# Shaping an antibody against a cullin neddylation protein

Our starting design is an antibody Fv directed at the defective in cullin neddylation protein of Neocallimastigaceae, possibly a single domain of it. Every structure and outcome here is a model's prediction, not an experimental result.

Starting design: VH: DVQLQESGPSLVKPSQTLSLTCSVTGDTKSSNTWSWIRKFPGNRLEYMGYVTNNGNSNYNPSLKSRISITRDTSKNQYYLDLNSVTTEDTATYYCANGNFAYWGQGTLVTVSA VL: DIVLTQSPATLSVTPGNSVSLSCRASQSVEHYLHWYQQKSHESPRLLIKYASRLESGIPSRFRGRGRGTRFRLSINSVETEDFGMYFCQQRGTLTKTFGGGTKLEIK

Target: MDALQMGYFEYDEWLKGMKKMGTDSLDKLKQKLPELGNYLQDPVFFKNLYKYSYNFAKIDNQKYIDLEVAIGLWNILLNEENCPIIHSFIEFLNVKQSVKVINKDQWSNFLEFSHNIPSDLNTYDDAGAWPVLFDEYILYLKERQQQ

Folding the sequences together gives this model.
């Protein structure tokens, strides 16, 4: 696995190895992530890994992943450096319980949403292209600010 | 919140190694990556490199033969060594966390005979 | 390495007027472009994350826009505390780079 630190073409080989392990092996993902070393600090590489990771949790006969599984995968992949709102968003999901599953659109858009959320929540455009779940998160944050 | 503070010599002779320490206090577990940045006379900023808590490092290619960034996570200290310095390495040196939200106050290092 | 070209190098403005500072990347950095202010004898201060996200505590007169290779920082109705250096930084690659800076000074 030291080859994964040498160039971007080794990433394709890492992906092939992950694909061989199957789509539901979160424990294997957690064990293999450190092997990527400095690639995890490359935001384009990480974004692609993040989007692909939904496939590790998806069961073939389901269109969605269960909320508990999605939270587990978020905790493996995300932290305050790469996703400043991750703890707050997970809190929102657990408190409101407005969804029981996470679909691919919600998963794939979450990281970019976390980078684009405005500091002044009153400027958030709830008519935009984000999934409705994220509008609900913004409302949750506004309610907490007023307490 | 995280507080960072640079320490080390303010004067280094040419050809010697510049060694600086970044000491971090506060919520140190909120960051995994620790970076060094320098500002030259004339206000040009240069990213130097980083070290992660588990010891992975990456360096600006312009410095890679001369730079080492290491850590001692038990002390929350992160170290910069820059070898074979010249007067062109005179700069203010900063450490920062991985998302660059928290910076040290900077330390001026002058390289002079 | 990705080169960031900031223009203009110096911008003179009367307080109360609005300004726009440019940052151009040599290749796409998507939205991984950040803006900093640095006043004399101070550390850099993060203003804008991810091209357009205003950092907590930064006045709303600051606004970032752009994606890919072309980015702008706007300051609506410049105040006297806004004078100083402004830097863009890309974080779209492993080696982060800064632009050369724009000095905002009183006219």

Numbering runs sequentially along each chain. Heavy-chain CDR-H1 hydrogen-bonds to target Gln41 and Glu81, while CDR-H2 lies along target Gly37, Asn38 and Gln41. The light-chain loops meet the target around Pro43 and His115. Each step alters the parent, the best design so far.

## CDR-H2 and CDR-H1

Problem 1. Are heavy-chain Thr52Asn, Asn54Phe and Asn58Tyr predicted to raise, lower or preserve binding?

Solution. Raise it, and all three carry forward. Asn52 hydrogen-bonds to target Gln41, where threonine only packed. Phe54 reaches target Pro34, a nonpolar partner for its ring, where asparagine had no steady contact. Position 58 still just grazes target Asn38. This step alone cannot apportion the credit.

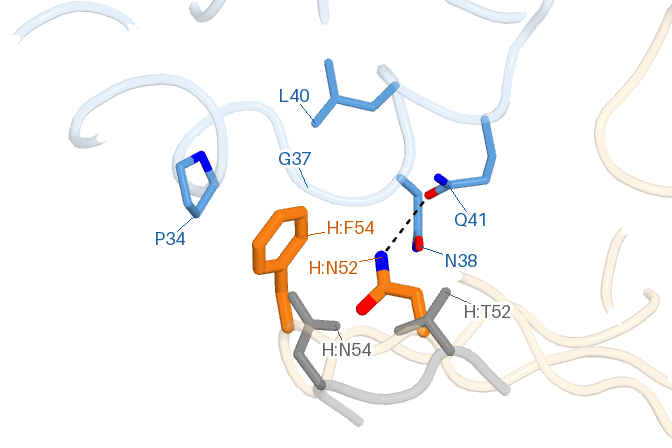
Heavy-chain Thr52Asn and Asn54Phe near target Pro34 and Gln41, with old side chains gray, new ones orange and target residues blue. Dashes in these pictures mark polar contacts in a single prediction; the text counts only contacts that most of the models share.

Problem 2. Tighter or looser predicted binding after heavy-chain Asn32Ser?

Solution. Tighter, giving a new parent. Ser32 keeps the backbone hydrogen bond to target Glu81 and adds a bond to target Asn79, perhaps because its short hydroxyl side chain fits better. Heavy-chain Phe54 also gains target Leu40.

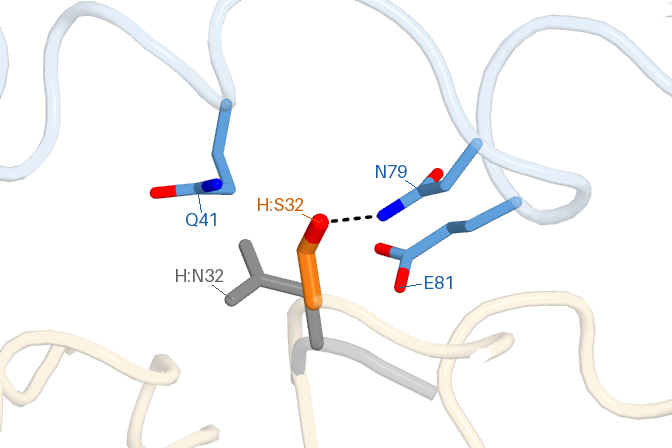
Heavy-chain Asn32Ser beside target Asn79 and Glu81.

Problem 3. Choose a predicted label for heavy-chain Phe54Met with Asn56Tyr: beneficial, detrimental or neutral.

Solution. Strongly detrimental, so the parent stays. Met54 loses target Pro34 and Leu40, and heavy-chain Asn52 loses its hydrogen bond. Tyr56 keeps target Gly37 and bonds to the target's Pro34 backbone, apparently too little compensation.

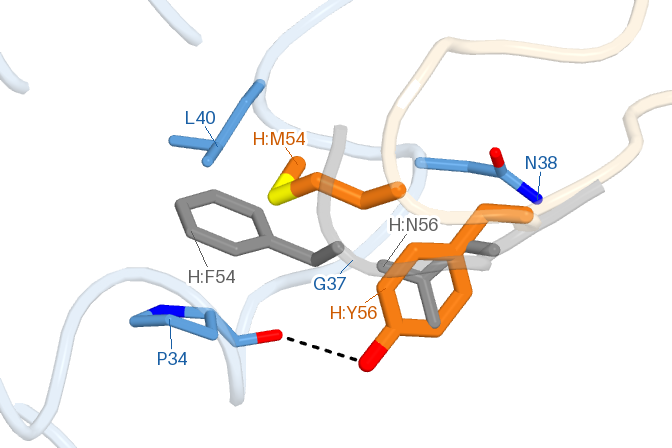
Heavy-chain Phe54Met and Asn56Tyr near target Pro34, Gly37 and Leu40.

## Loops on both chains

Problem 4. Should we expect heavy-chain Thr33Ser and Phe54Asn, with light-chain Gly92Tyr, to raise, lower or preserve binding?

Solution. Lower it greatly. Ser33 retains only its backbone bond to target Glu81, Asn54 merely brushes target Pro34 and Leu40, and heavy-chain Asn52 again loses its bond. These losses seem to outweigh Tyr92's new packing against target Val44.

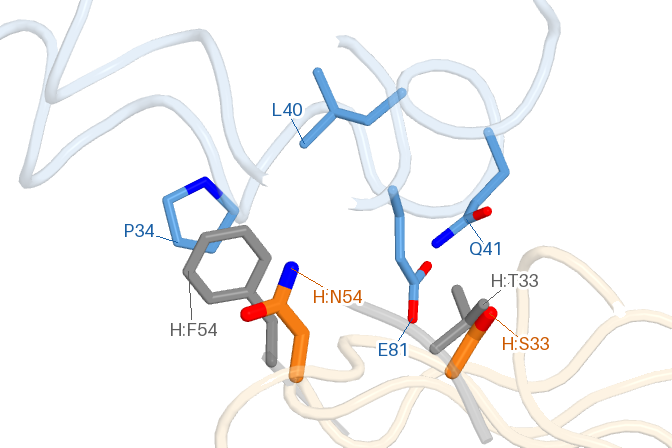
Heavy-chain Thr33Ser and Phe54Asn with target Pro34, Leu40, Gln41 and Glu81.

Problem 5. Is modelled binding tighter or looser after light-chain Ser52Ala and Gly92Leu?

Solution. Tighter, and both join the parent. Ala52 now grazes target Ser119, while Leu92 brushes target Asp42 and Val44 as well as Pro43. Heavy-chain Asn99 gains packing against target Glu81. Such faint contacts leave the gain largely unexplained.

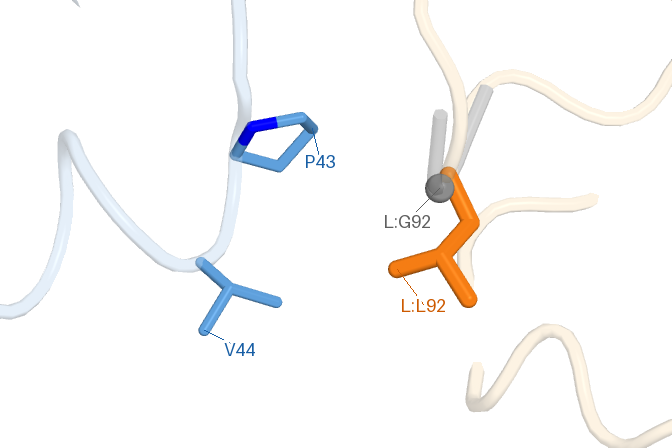
Light-chain Gly92Leu beside target Pro43 and Val44.

Problem 6. Are heavy-chain Tyr50Leu and Gly98Phe, with light-chain Tyr50Gly, predicted to be beneficial, detrimental or neutral?

Solution. Severely detrimental. Heavy-chain Leu50 keeps target Gln41 but loses Asn38, and light-chain Gly50 gives up target Pro84 and His115. Phe98 packs against target Gln41 and Glu81, yet hydrogen bonds elsewhere rearrange. No single change can take the blame.

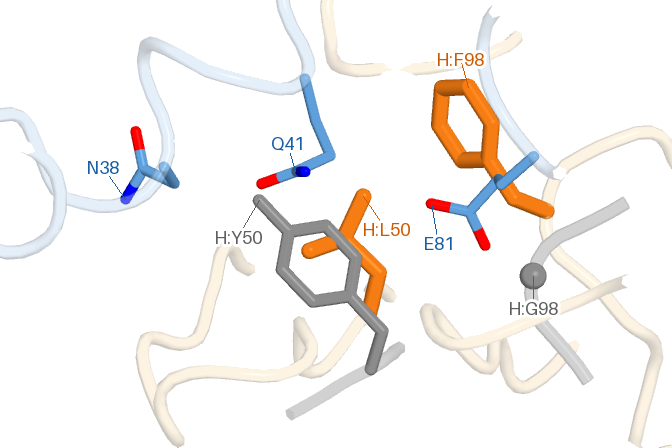
Heavy-chain Tyr50Leu and Gly98Phe with target Asn38, Gln41 and Glu81.

Problem 7. Does light-chain Tyr32His raise, lower or preserve computed binding?

Solution. It lowers it sharply. Both rings rest against target Pro43, so the contacts do not explain this. Possibly the larger, less polar tyrosine covers proline better.

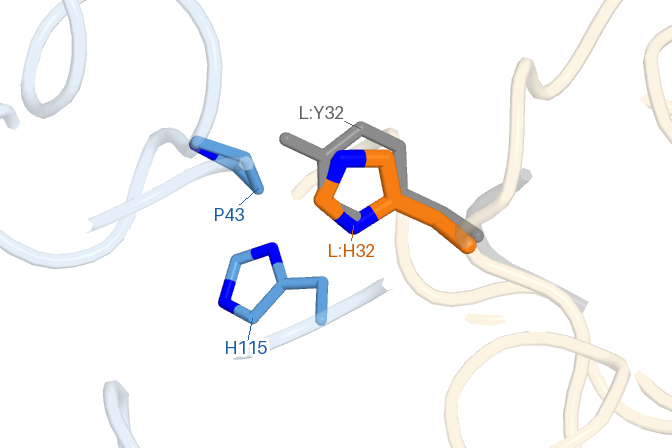
Light-chain Tyr32His near target Pro43 and His115.

Problem 8. Tighter or looser predicted binding after heavy-chain Asn99Tyr and light-chain Leu94Pro?

Solution. Looser. In CDR-H3, Tyr99 trades a hydrogen bond to the target's Glu80 backbone for packing. In CDR-L3, Pro94 loses leucine's contacts with target Gln41 and Asp42. Either could matter.

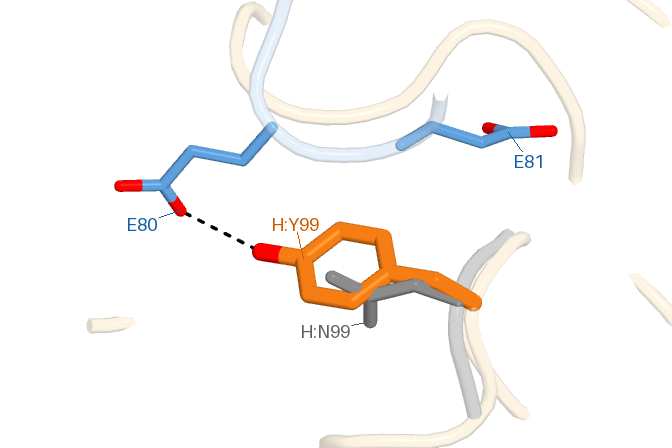
Heavy-chain Asn99Tyr beside target Glu80 and Glu81.

## Around target Gln41 and Glu81

Problem 9. Which prediction fits reverting with heavy-chain Asn52Thr: beneficial, detrimental or neutral?

Solution. Strongly detrimental. The hydrogen bond to target Gln41 becomes simple packing, heavy-chain Ser32 loses target Asn79, and heavy-chain Phe54 loses target Leu40. New polar contacts elsewhere do not compensate. This isolates Asn52, whose amide probably helps seat both loops.

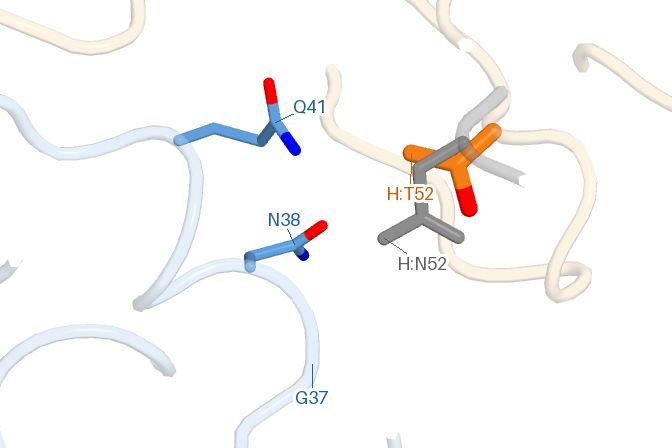
Heavy-chain Asn52Thr near target Gly37, Asn38 and Gln41.

Problem 10. Do heavy-chain Ser32Arg and Ser57Thr, with light-chain His31Asn, raise, lower or preserve modelled binding?

Solution. They lower it. The long Arg32 bonds to the target's Leu77 backbone but forfeits serine's bonds to target Asn79 and Glu81. Asn31 switches from target His115 to Asn116, while Thr57 keeps its backbone bond to target Asn38. The exchanged bonds are plausible causes.

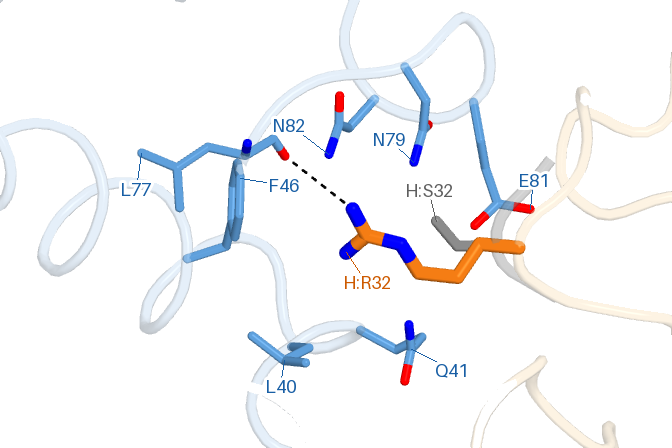
Heavy-chain Ser32Arg among target Leu77, Asn79 and Glu81.

Problem 11. Do we expect tighter or looser binding after heavy-chain Tyr50Thr?

Solution. Looser. Tyrosine hydrogen-bonds to target Asn38 and lies against both it and Gln41. Threonine also carries a hydroxyl but makes no steady contact, presumably for lack of reach.

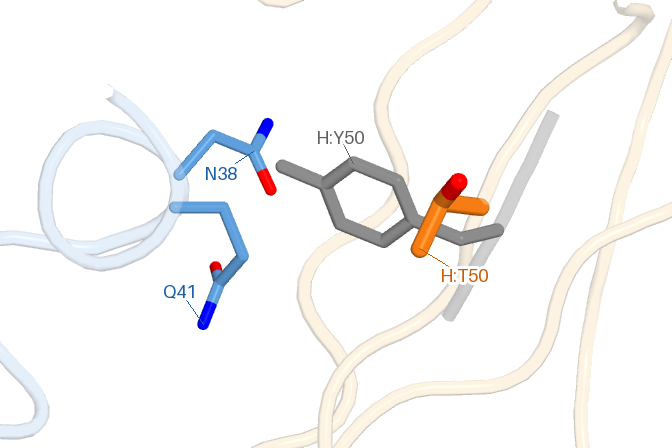
Heavy-chain Tyr50Thr with target Asn38 and Gln41.

Problem 12. Label the predicted effect of heavy-chain Gly98Tyr: beneficial, detrimental or neutral.

Solution. Detrimental. Glycine only skims target Glu81, whereas tyrosine packs against target Gln41 and bonds to its backbone. However, heavy-chain Ser32 loses target Asn79, heavy-chain Thr33 loses target Gln41, and light-chain Tyr50 loses target Pro84. Bulk here may displace other contacts.

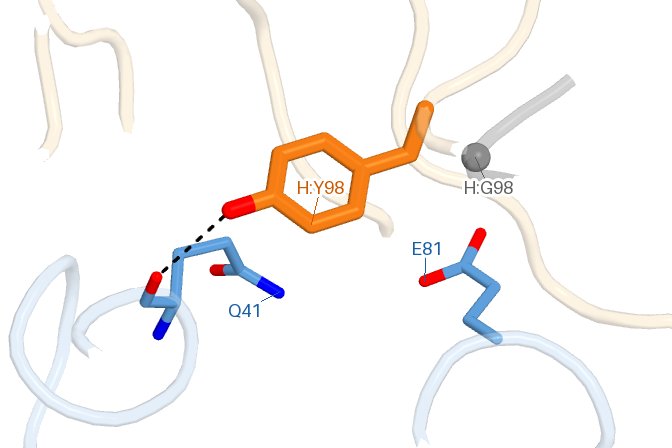
Heavy-chain Gly98Tyr near target Gln41 and Glu81.

Problem 13. Are heavy-chain Tyr58Arg and Gly98Lys expected to raise, lower or preserve binding?

Solution. Lower it drastically. The parent's residues only graze target Asn38 and Glu81. Lysine near glutamate sounds attractive, but the variant cannot be placed reliably on the target, so contacts offer no explanation.

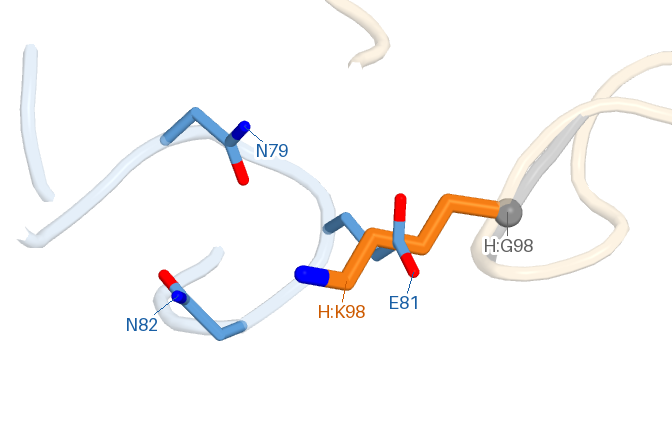
Heavy-chain Gly98Lys, overlaid on the parent's pose, near target Asn79, Glu81 and Asn82.

## Backbone contacts and target Pro43

Problem 14. Tighter or looser computed binding after heavy-chain Ser57Met and light-chain Tyr32Leu?

Solution. Much looser. In the parent, Ser57's backbone bonds to target Asn38 and Tyr32 covers target Pro43, but the variant's placement is uncertain. Step 7 makes the lost tyrosine a suspect without clearing methionine.

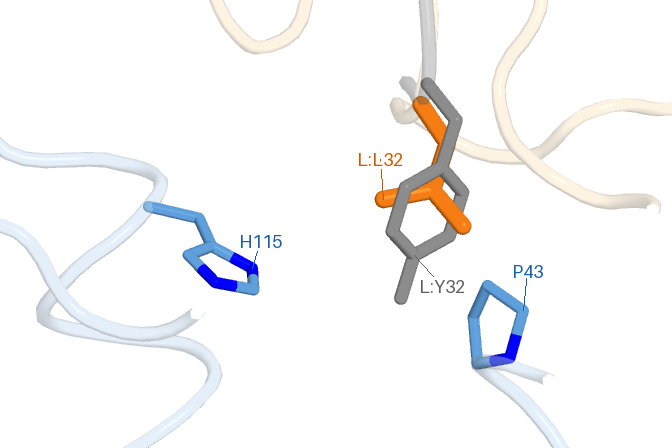
Light-chain Tyr32Leu near target Pro43 and His115.

Problem 15. Is light-chain Leu54Thr predicted to be beneficial, detrimental or neutral?

Solution. About neutral, and the parent stays. Both residues bond to target Ser119 through their backbone, which probably makes this CDR-L2 side chain less important.

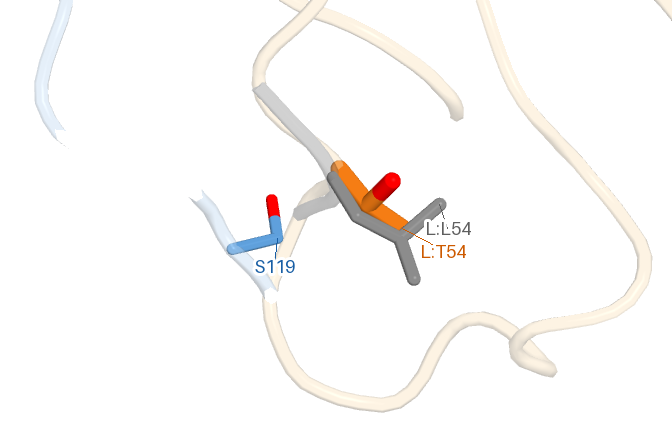
Light-chain Leu54Thr beside target Ser119.

## The whole interface

The best design comes from step 5 and is predicted to bind far better than the start. It carries heavy-chain Asn32Ser, Thr52Asn, Asn54Phe and Asn58Tyr, with light-chain Ser52Ala and Gly92Leu.

Final design: VH: DVQLQESGPSLVKPSQTLSLTCSVTGDTKSSSTWSWIRKFPGNRLEYMGYVNNFGNSYYNPSLKSRISITRDTSKNQYYLDLNSVTTEDTATYYCANGNFAYWGQGTLVTVSA VL: DIVLTQSPATLSVTPGNSVSLSCRASQSVEHYLHWYQQKSHESPRLLIKYAARLESGIPSRFRGRGRGTRFRLSINSVETEDFGMYFCQQRLTLTKTFGGGTKLEIK

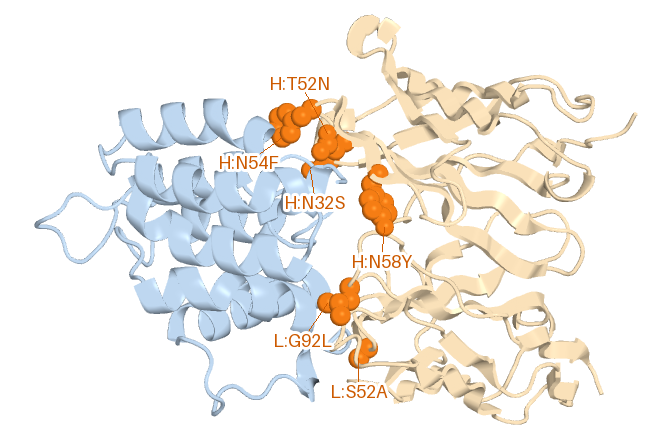
The final complex, target pale blue and binder pale orange, with side chains that differ from the start as orange spheres.

What does this target want? The predictions favor compact polar side chains facing its amides: heavy-chain Asn52 at target Gln41 and heavy-chain Ser32 at target Asn79. They also favor tyrosines at heavy-chain 50, against target Asn38 and Gln41, and at light-chain 32, against target Pro43. Single changes support all four.

Combined changes suggest, less firmly, an aromatic heavy-chain Phe54 over target Pro34 and Leu40, hydrogen-bonding heavy-chain Thr33 and Asn99 at the target's Glu80–Glu81 loop, light-chain His31 and Tyr50 at target His115, and a nonpolar light-chain Leu94.

The predictions disfavor shrinking the contacting aromatic residues or adding bulk at heavy-chain Gly98, where new contacts can come at the expense of existing ones.